The target is 5-formyltetrahydrofolate cyclo-ligase from Micrococcales.

Target sequence: MSGTVQPYPVPHSGQDVGEAKDALRAAIRAEREKRSPRVRARAGADLAQVVGDLPQVREARCVAAYVSRPTEPDTLPLLEMLAGRGVRVLLPVLGSGLQRDWAWFTTADDLQVRAPGRPPEPGGPTLGAGALVEAEAIVAP

Starting minibinder: MEKKKFVVFVGKNGSVYITEDFSLKEVEELLDKADEDNSEEAEKYFEELVKEKKLKLVFVELN

Co-folded model of the target and the binder:
Amino acid sequence: MSGTVQPYPVPHSGQDVGEAKDALRAAIRAEREKRSPRVRARAGADLAQVVGDLPQVREARCVAAYVSRPTEPDTLPLLEMLAGRGVRVLLPVLGSGLQRDWAWFTTADDLQVRAPGRPPEPGGPTLGAGALVEAEAIVAP
Amino acid sequence: MEKKKFVVFVGKNGSVYITEDFSLKEVEELLDKADEDNSEEAEKYFEELVKEKKLKLVFVELN
């Protein structure tokens, strides 16, 4: 009879230790995978600060920009910052013949996914391909 | 006489570059390339832009 006073279940063999290490590694991997949304949110805030503080962007009355893909730094914080400053923001939309057209960004709630795999687009009217001439600064992917 | 545009490039890794040397036509070409699904061709195009245009790196590793 063993005289151990240690709590059950104390590992008895190396197999128990190996299983505990494997469980820990799995937990660490799962936690790292969850970090992607937090990393993206932090990158979006950093992007808004870096780009929004550029003198040429701060001075612009019209900026053309884009809505980023889920795998890219989030541009929405930048778009909201610009709109909050009263800057007119052009976003690309798909026009006739699959040509790039433009529409004004207003709020995130106005953004609509028009096709699978494409970025959301503003809900307002298209302005014509020539609207890009209005932009004093262009933020491009 | 096309006016030059101030352009901010945001790389997928979060690096930020700027240039003041692009005409509107060059911006439109860049946007066309960015819309393509062929990432290898787009990457080569960007590398050539760096070699041919003055790009100024202003931030590294946004995330």

All structures and binding outcomes here are computed predictions, with no measurements behind them.

## Variant 1

The calculation is indifferent to p.Val8Ala + p.Lys12Pro + p.Val60Tyr, so the starting design remains the current lead. Binder Ala8 gives up valine's contacts with target Val51, Leu54 and Val139 but keeps the backbone hydrogen bonds to Ile138 and Ala140, suggesting that strand pairing matters more than this side chain. Binder Pro12 loses a salt bridge to target Glu72, and binder Tyr60 finds no steady partner.

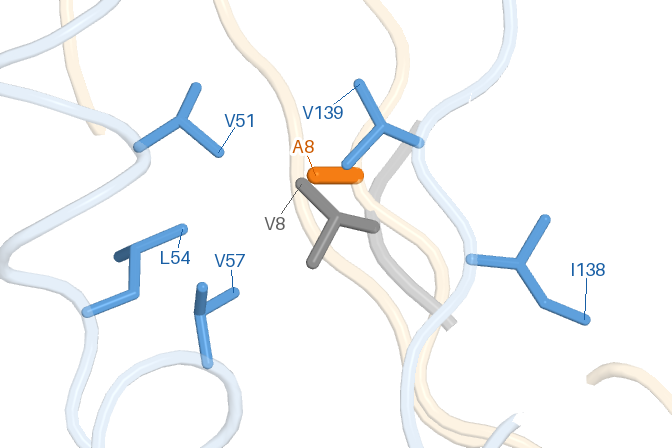
The p.Val8Ala swap, old side chain gray and new orange, with target residues including Val51, Leu54 and Val139 in blue. Dashes in these pictures mark polar contacts in a single prediction; the text goes by what most predictions agree on, which may be fewer bonds.

## Variant 2

With p.Glu28Asp + p.Asp35Arg + p.Asn63Leu, the design roughly ties the current lead and is set aside. Binder Asp28 gains a salt bridge to target Arg100, while the charge reversal at binder position 35 removes one, so the effects may cancel. Binder Leu63 loses asparagine's contact with target Val39.

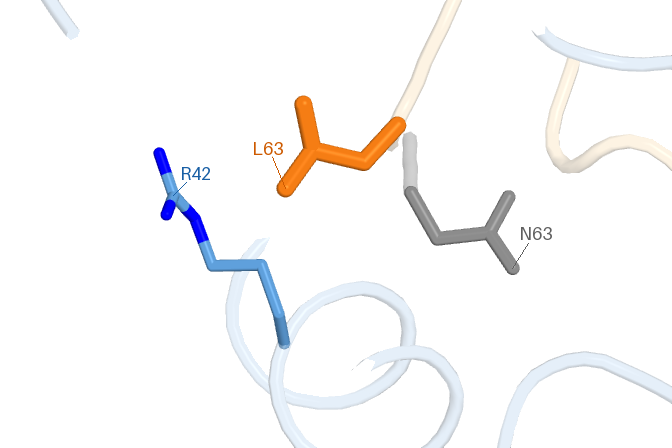
The p.Asn63Leu swap near target Arg42, with the old binder overlaid on the new pose.

## Variant 3

The combination p.Val8Tyr + p.Glu28Trp + p.Ala34Val is strongly disfavored by the calculation. No reliable complex emerges. In the current lead, binder Val8 sits against target Val51, Leu54 and Val139, where tyrosine might crowd the paired strands, although the other swaps also add bulk.

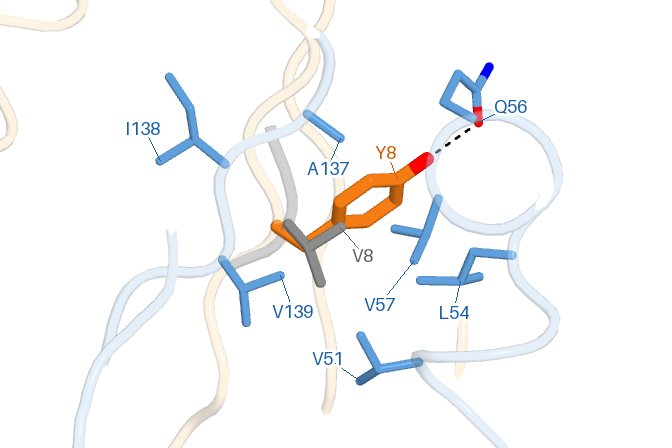
The p.Val8Tyr swap among target Val51, Leu54 and Val139.

## Variant 4

The calculation heavily disfavors p.Lys12Pro + p.Ile18Leu + p.Leu31Lys. The binder's placement is too uncertain to read new contacts. Its Leu31 had rested on target Arg100 and Trp102, and lysine would bring a positive charge beside that arginine, a plausible but unisolated cause.

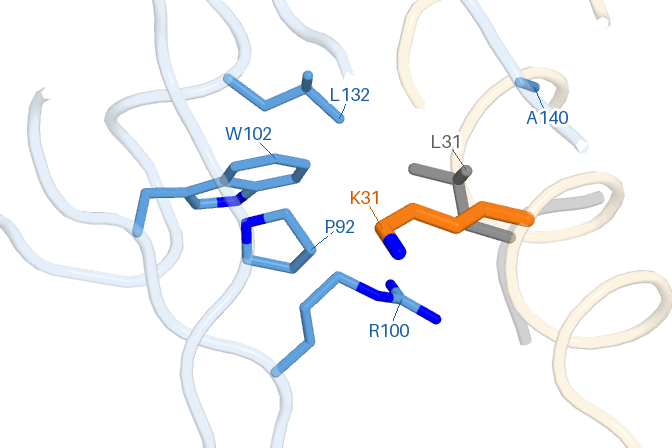
The p.Leu31Lys swap, overlaid on the earlier pose, near target Arg100 and Trp102.

## Variant 5

Neither favored nor disfavored, p.Lys5Phe + p.Glu20His + p.Leu24Trp leaves the current lead in place. Binder Phe5 still meets target Ile138 but cannot make lysine's hydrogen bonds to the target backbone, and binder His20 drops the bond to target Gln56. Binder Trp24 extends its contact to target Gly130, perhaps compensating.

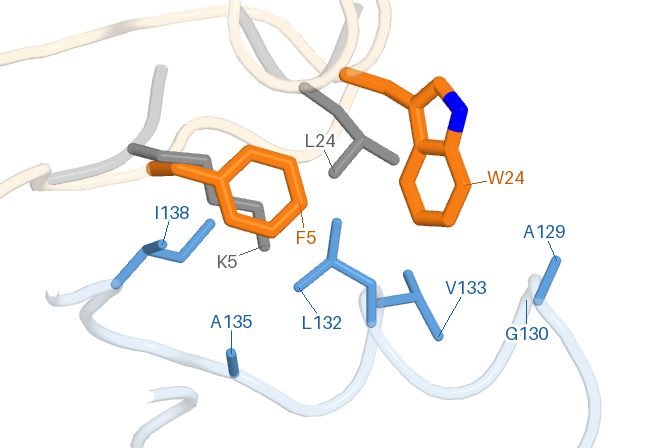
The swaps p.Lys5Phe + p.Leu24Trp beside target Gly130, Leu132, Val133 and Ile138.

## Variant 6

The set p.Phe6Tyr + p.Glu20Tyr + p.Leu24Ala is disfavored by a wide margin. Without a dependable pose, only the old contacts offer clues. Tyrosine adds a hydroxyl where binder Phe6 lay against target Leu54, Gln56 and Ala137, and alanine removes most of the side chain that covered target Leu132 and Val133.

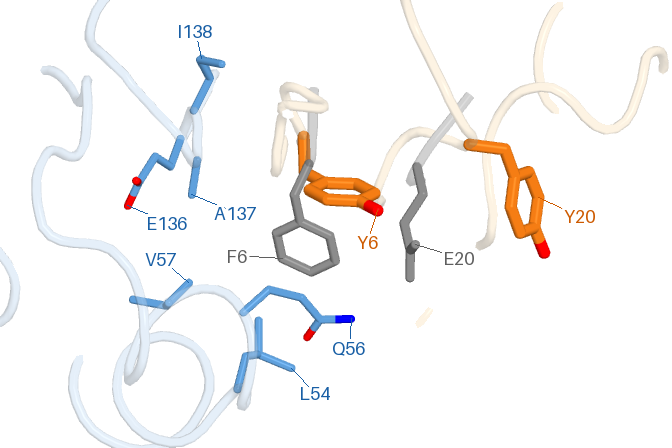
The swaps p.Phe6Tyr + p.Glu20Tyr, overlaid on the earlier pose, near target Leu54, Gln56 and Ala137.

## Variant 7

Against the current lead, p.Phe6Ile + p.Leu24Tyr + p.Glu28Met is sharply disfavored. Binder Ile6 keeps its backbone pairing but no longer reaches target Leu54 or Ala137. Binder Tyr24 and Met28 both contact target Leu132, so the missing phenyl ring seems the likelier cost.

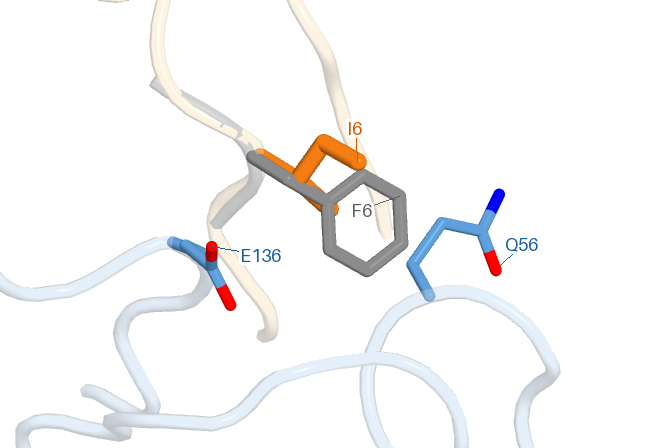
The p.Phe6Ile swap near target Gln56 and Glu136, with the old binder overlaid on the new pose.

## Variant 8

The calculation strongly disfavors p.Phe6Met + p.Val27Glu + p.Asp32Tyr. Each swap removes a target contact: Ala137 from binder position 6, nonpolar Ile138 from position 27, and the Arg100 salt bridge from position 32. Binder Leu24 also comes away from target Leu132 and Val133, so the cost may be shared.

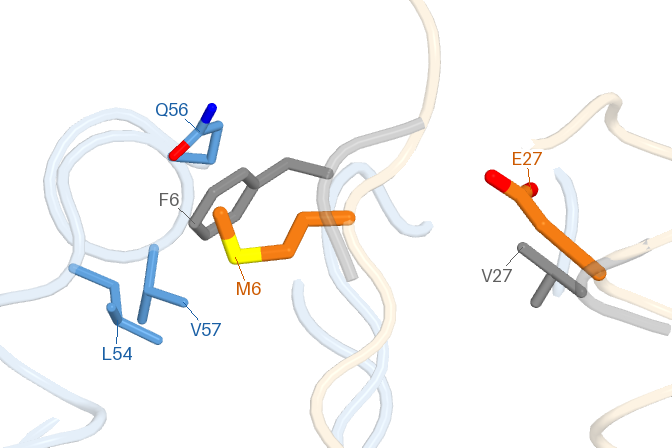
The swaps p.Phe6Met + p.Val27Glu with target Leu54, Gln56 and Val57, the old binder overlaid on the new pose.

## Variant 9

The prediction hardly moves for p.Lys12Arg + p.Glu20Leu + p.Phe59Val, which is not kept. The binder loses its salt bridge to target Glu72 and hydrogen bond to target Gln56, so both look dispensable. Binder Val59 still reaches target Val50 despite its smaller size.

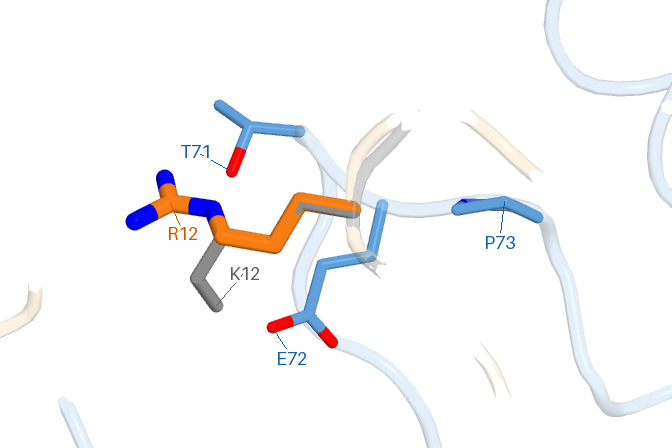
The p.Lys12Arg swap beside target Thr71, Glu72 and Pro73.

## Variant 10

The variant p.Phe6Leu + p.Val10Arg + p.Asn63Leu is disfavored by the calculation. Binder Leu6 falls short of target Leu54. Binder Arg10 lies against target Pro73, abandoning valine's contact with target Leu47 and backbone bond to Ala140. A long, charged residue may fray this end of the strand pairing.

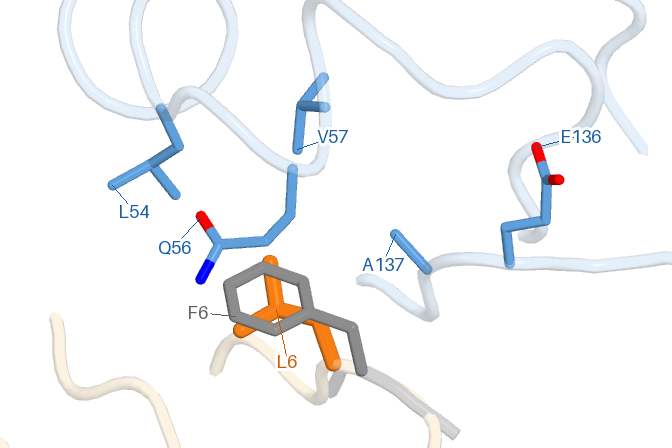
The p.Phe6Leu swap among target Leu54, Gln56 and Ala137.

## Variant 11

The variant p.Phe9Leu + p.Ile18Thr + p.Glu28Asp is favored by the calculation and becomes the current lead. Marginal contacts firm up: binder Leu9 settles on target Ala140, binder Thr18 meets target Leu54, and binder Asp28 forms a salt bridge with target Arg100. The shorter acid seems better placed for that arginine, but it brought no net gain in variant 2 and cannot take sole credit.

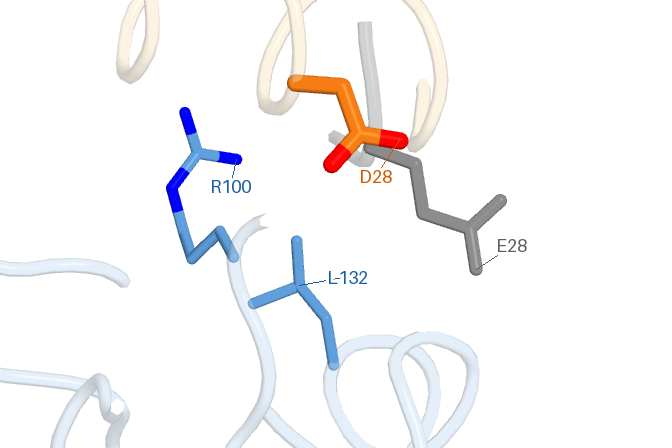
The p.Glu28Asp swap beside target Arg100 and Leu132.

## Variant 12

The calculation favors p.Val8Ala + p.Lys56Pro + p.Val60Tyr, and these swaps join the current lead. Binder Ala8 again keeps only its backbone bonds, but the binder now repositions. Its Tyr60 lies on target Tyr8, Val50 and Leu54, where valine had no steady contact, and its Leu62 reaches target Val50 and Pro73.

The same alanine and tyrosine gave no net gain in variant 1, so context appears to matter. Binder Pro56 has no steady target partner but might shape the loop before the third strand; the variant 11 swaps or the retained Lys12 could also contribute.

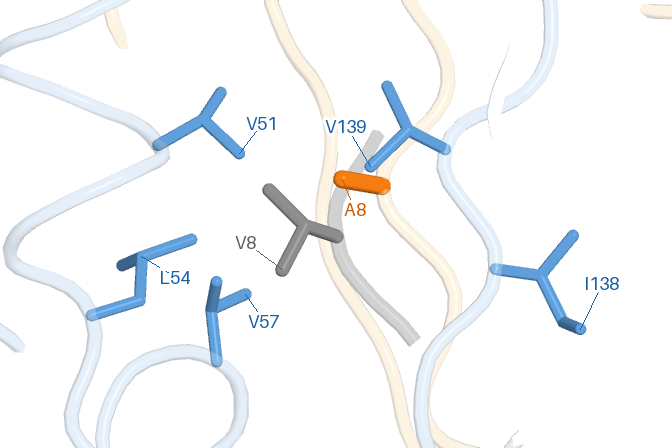
The p.Val8Ala swap facing target Val51, Leu54 and Val139.

## Variant 13

For p.Asp28Glu + p.Leu57Met + p.Phe59Glu the calculation shows no clear preference, and the current lead stands. Binder Glu28 only grazes target Arg100, and binder Glu59 loses phenylalanine's contact with target Arg25. A new backbone hydrogen bond from binder Leu31 to target Arg100 may offset these losses.

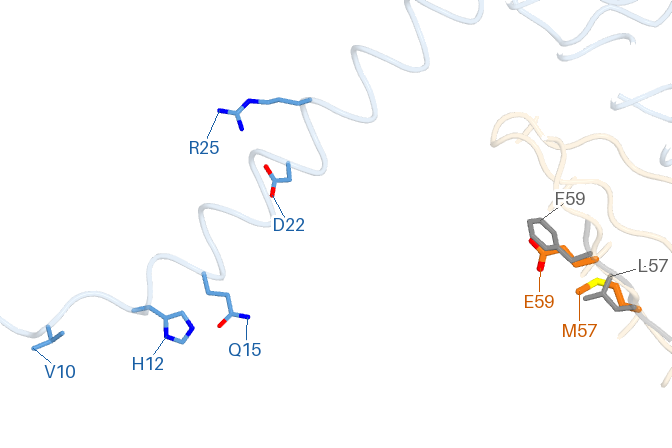
The swaps p.Leu57Met + p.Phe59Glu near target Gln15, Asp22 and Arg25.

## Variant 14

The set p.Lys12Pro + p.Leu57Met + p.Phe59Ile is heavily disfavored. Binder Pro12 trades target Glu72 for a backbone bond to target Arg32. Binder position 59 moves from target Arg25 to Val50, while binder Tyr60 loses target Leu54 and binder Leu62 loses target Asp46 and Val50. Pro12 and Met57 each appeared in neutral variants, so the rearranged third strand is a reasonable suspect.

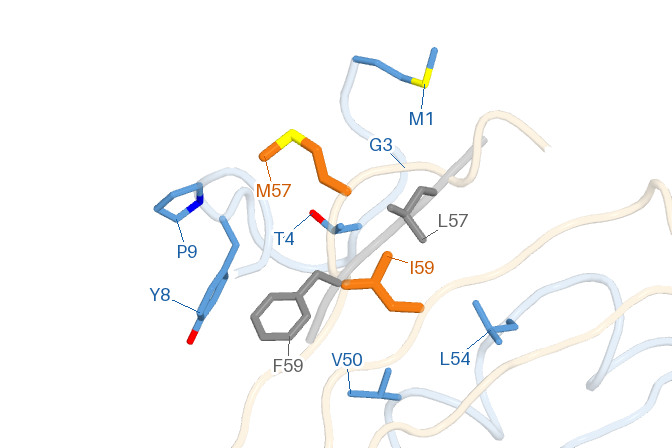
The swaps p.Leu57Met + p.Phe59Ile near target Pro9, Val50 and Leu54, the old binder overlaid on the new pose.

## Variant 15

The calculation sharply disfavors p.Ala8Thr + p.Pro56His + p.Val58Thr. Binder Thr8 gains contact with target Val51 and Val139, yet binder Tyr60 leaves target Val50 and Leu54. Neither of the other new side chains engages the target firmly. Extra bulk at position 8 or a looser loop could have displaced the tyrosine.

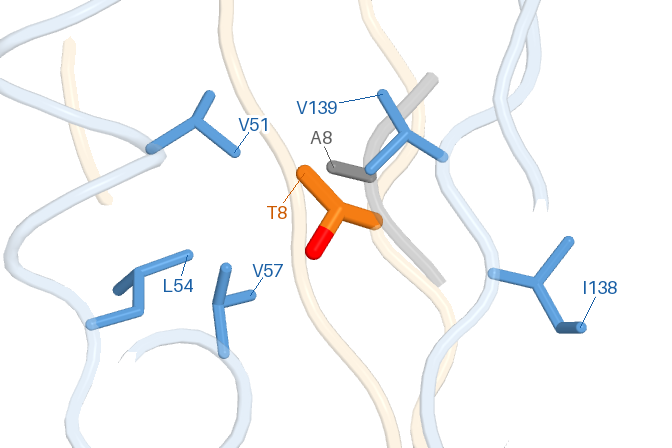
The p.Ala8Thr swap among target Val51, Leu54 and Val139.

## Variant 16

With p.Ala8Pro + p.Leu9Phe + p.Tyr60Val, the design is strongly disfavored. Proline has no amide hydrogen, and binder Pro8 loses the backbone bond to target Ile138 even as it adds nonpolar contacts. Binder Val60 retains target Val50 but not target Tyr8 or Leu54. These losses probably outweigh binder Phe9's added contact with target Pro141.

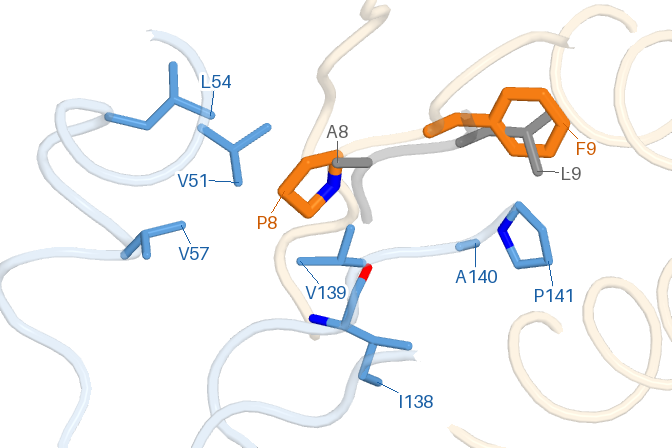
The swaps p.Ala8Pro + p.Leu9Phe along target Ile138, Val139, Ala140 and Pro141.

## Variant 17

The combination p.Ala8Pro + p.Asp28Glu + p.Glu61Tyr is disfavored by a large margin. The model cannot place the binder reliably. Proline may again interrupt strand pairing, and tyrosine cannot reproduce the salt bridge from binder Glu61 to target Arg29.

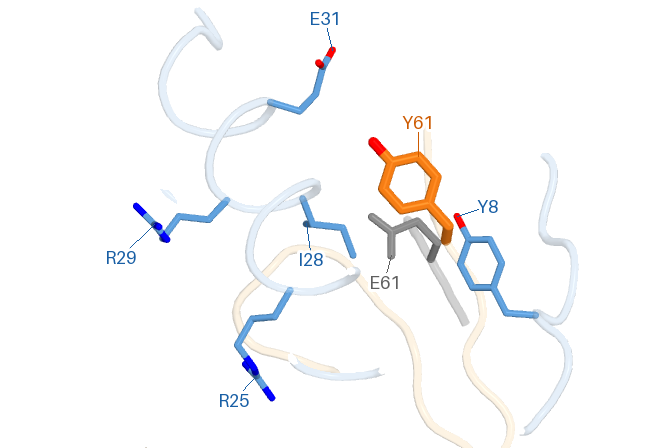
The p.Glu61Tyr swap near target Arg25, Ile28 and Arg29.

## Variant 18

The calculation disfavors p.Lys12Ser + p.Val27Ile + p.Asp32Glu. Binder Ser12 only brushes target Glu72, on which lysine rested, and binder Ile27 keeps target Ile138 but loses Leu132. Binder Glu32 preserves the salt bridge to target Arg100, while binder Val7 slips off target Ile138. Small packing losses may be adding up.

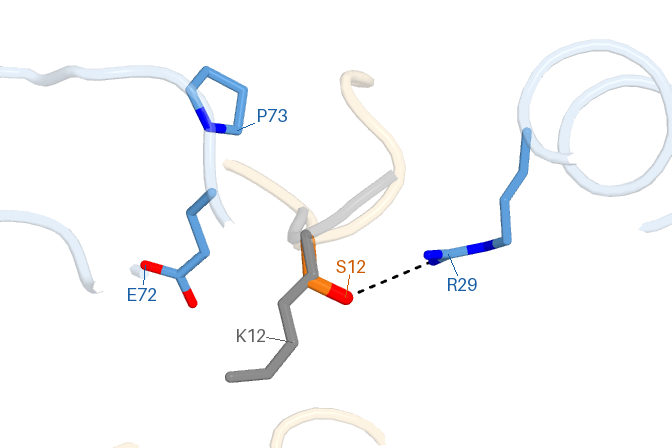
The p.Lys12Ser swap near target Arg29, Glu72 and Pro73.

## Final design

The best design overall is variant 12, strongly favored over the start and carrying p.Val8Ala + p.Phe9Leu + p.Ile18Thr + p.Glu28Asp + p.Lys56Pro + p.Val60Tyr. Its interface is predicted with confidence.

Final sequence: MEKKKFVALVGKNGSVYTTEDFSLKEVDELLDKADEDNSEEAEKYFEELVKEKKLPLVFYELN

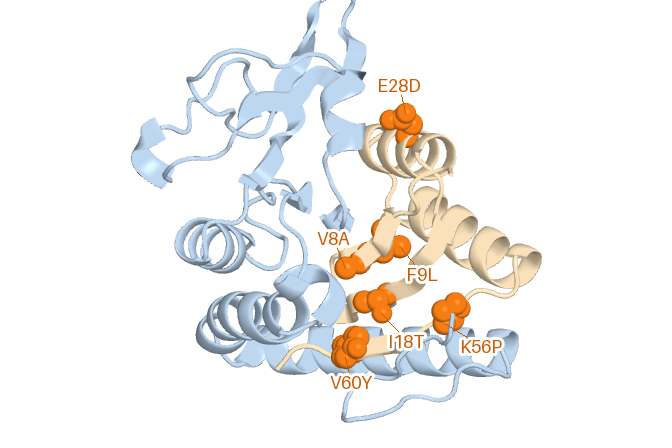
The whole final complex, target pale blue and binder pale orange, with side chains that differ from the start as orange spheres.

## What this target wants

The predictions favor a binder strand whose positions 6, 8 and 10 pair with the backbone of target Glu136, Ile138 and Ala140. Because swaps came in groups, side-chain preferences are inferences: phenylalanine at 6, where every replacement was in a disfavored variant, a small nonpolar residue at 8, and valine at 10.

On the binder's helix, they favor hydrophobic residues at 24, 27 and 31 against target Leu132, Val133, Ile138 and Trp102, with acids at 28, 32 and 35 around target Arg100. Alongside Ala8, binder Tyr60 and Leu62 cover the target surface around Val50, and binder Glu61 pairs with target Arg29.

The predictions argue against proline or a bulky ring at binder position 8, charges at the nonpolar positions 10, 27 and 31, and swaps that pull binder Tyr60 off target Leu54.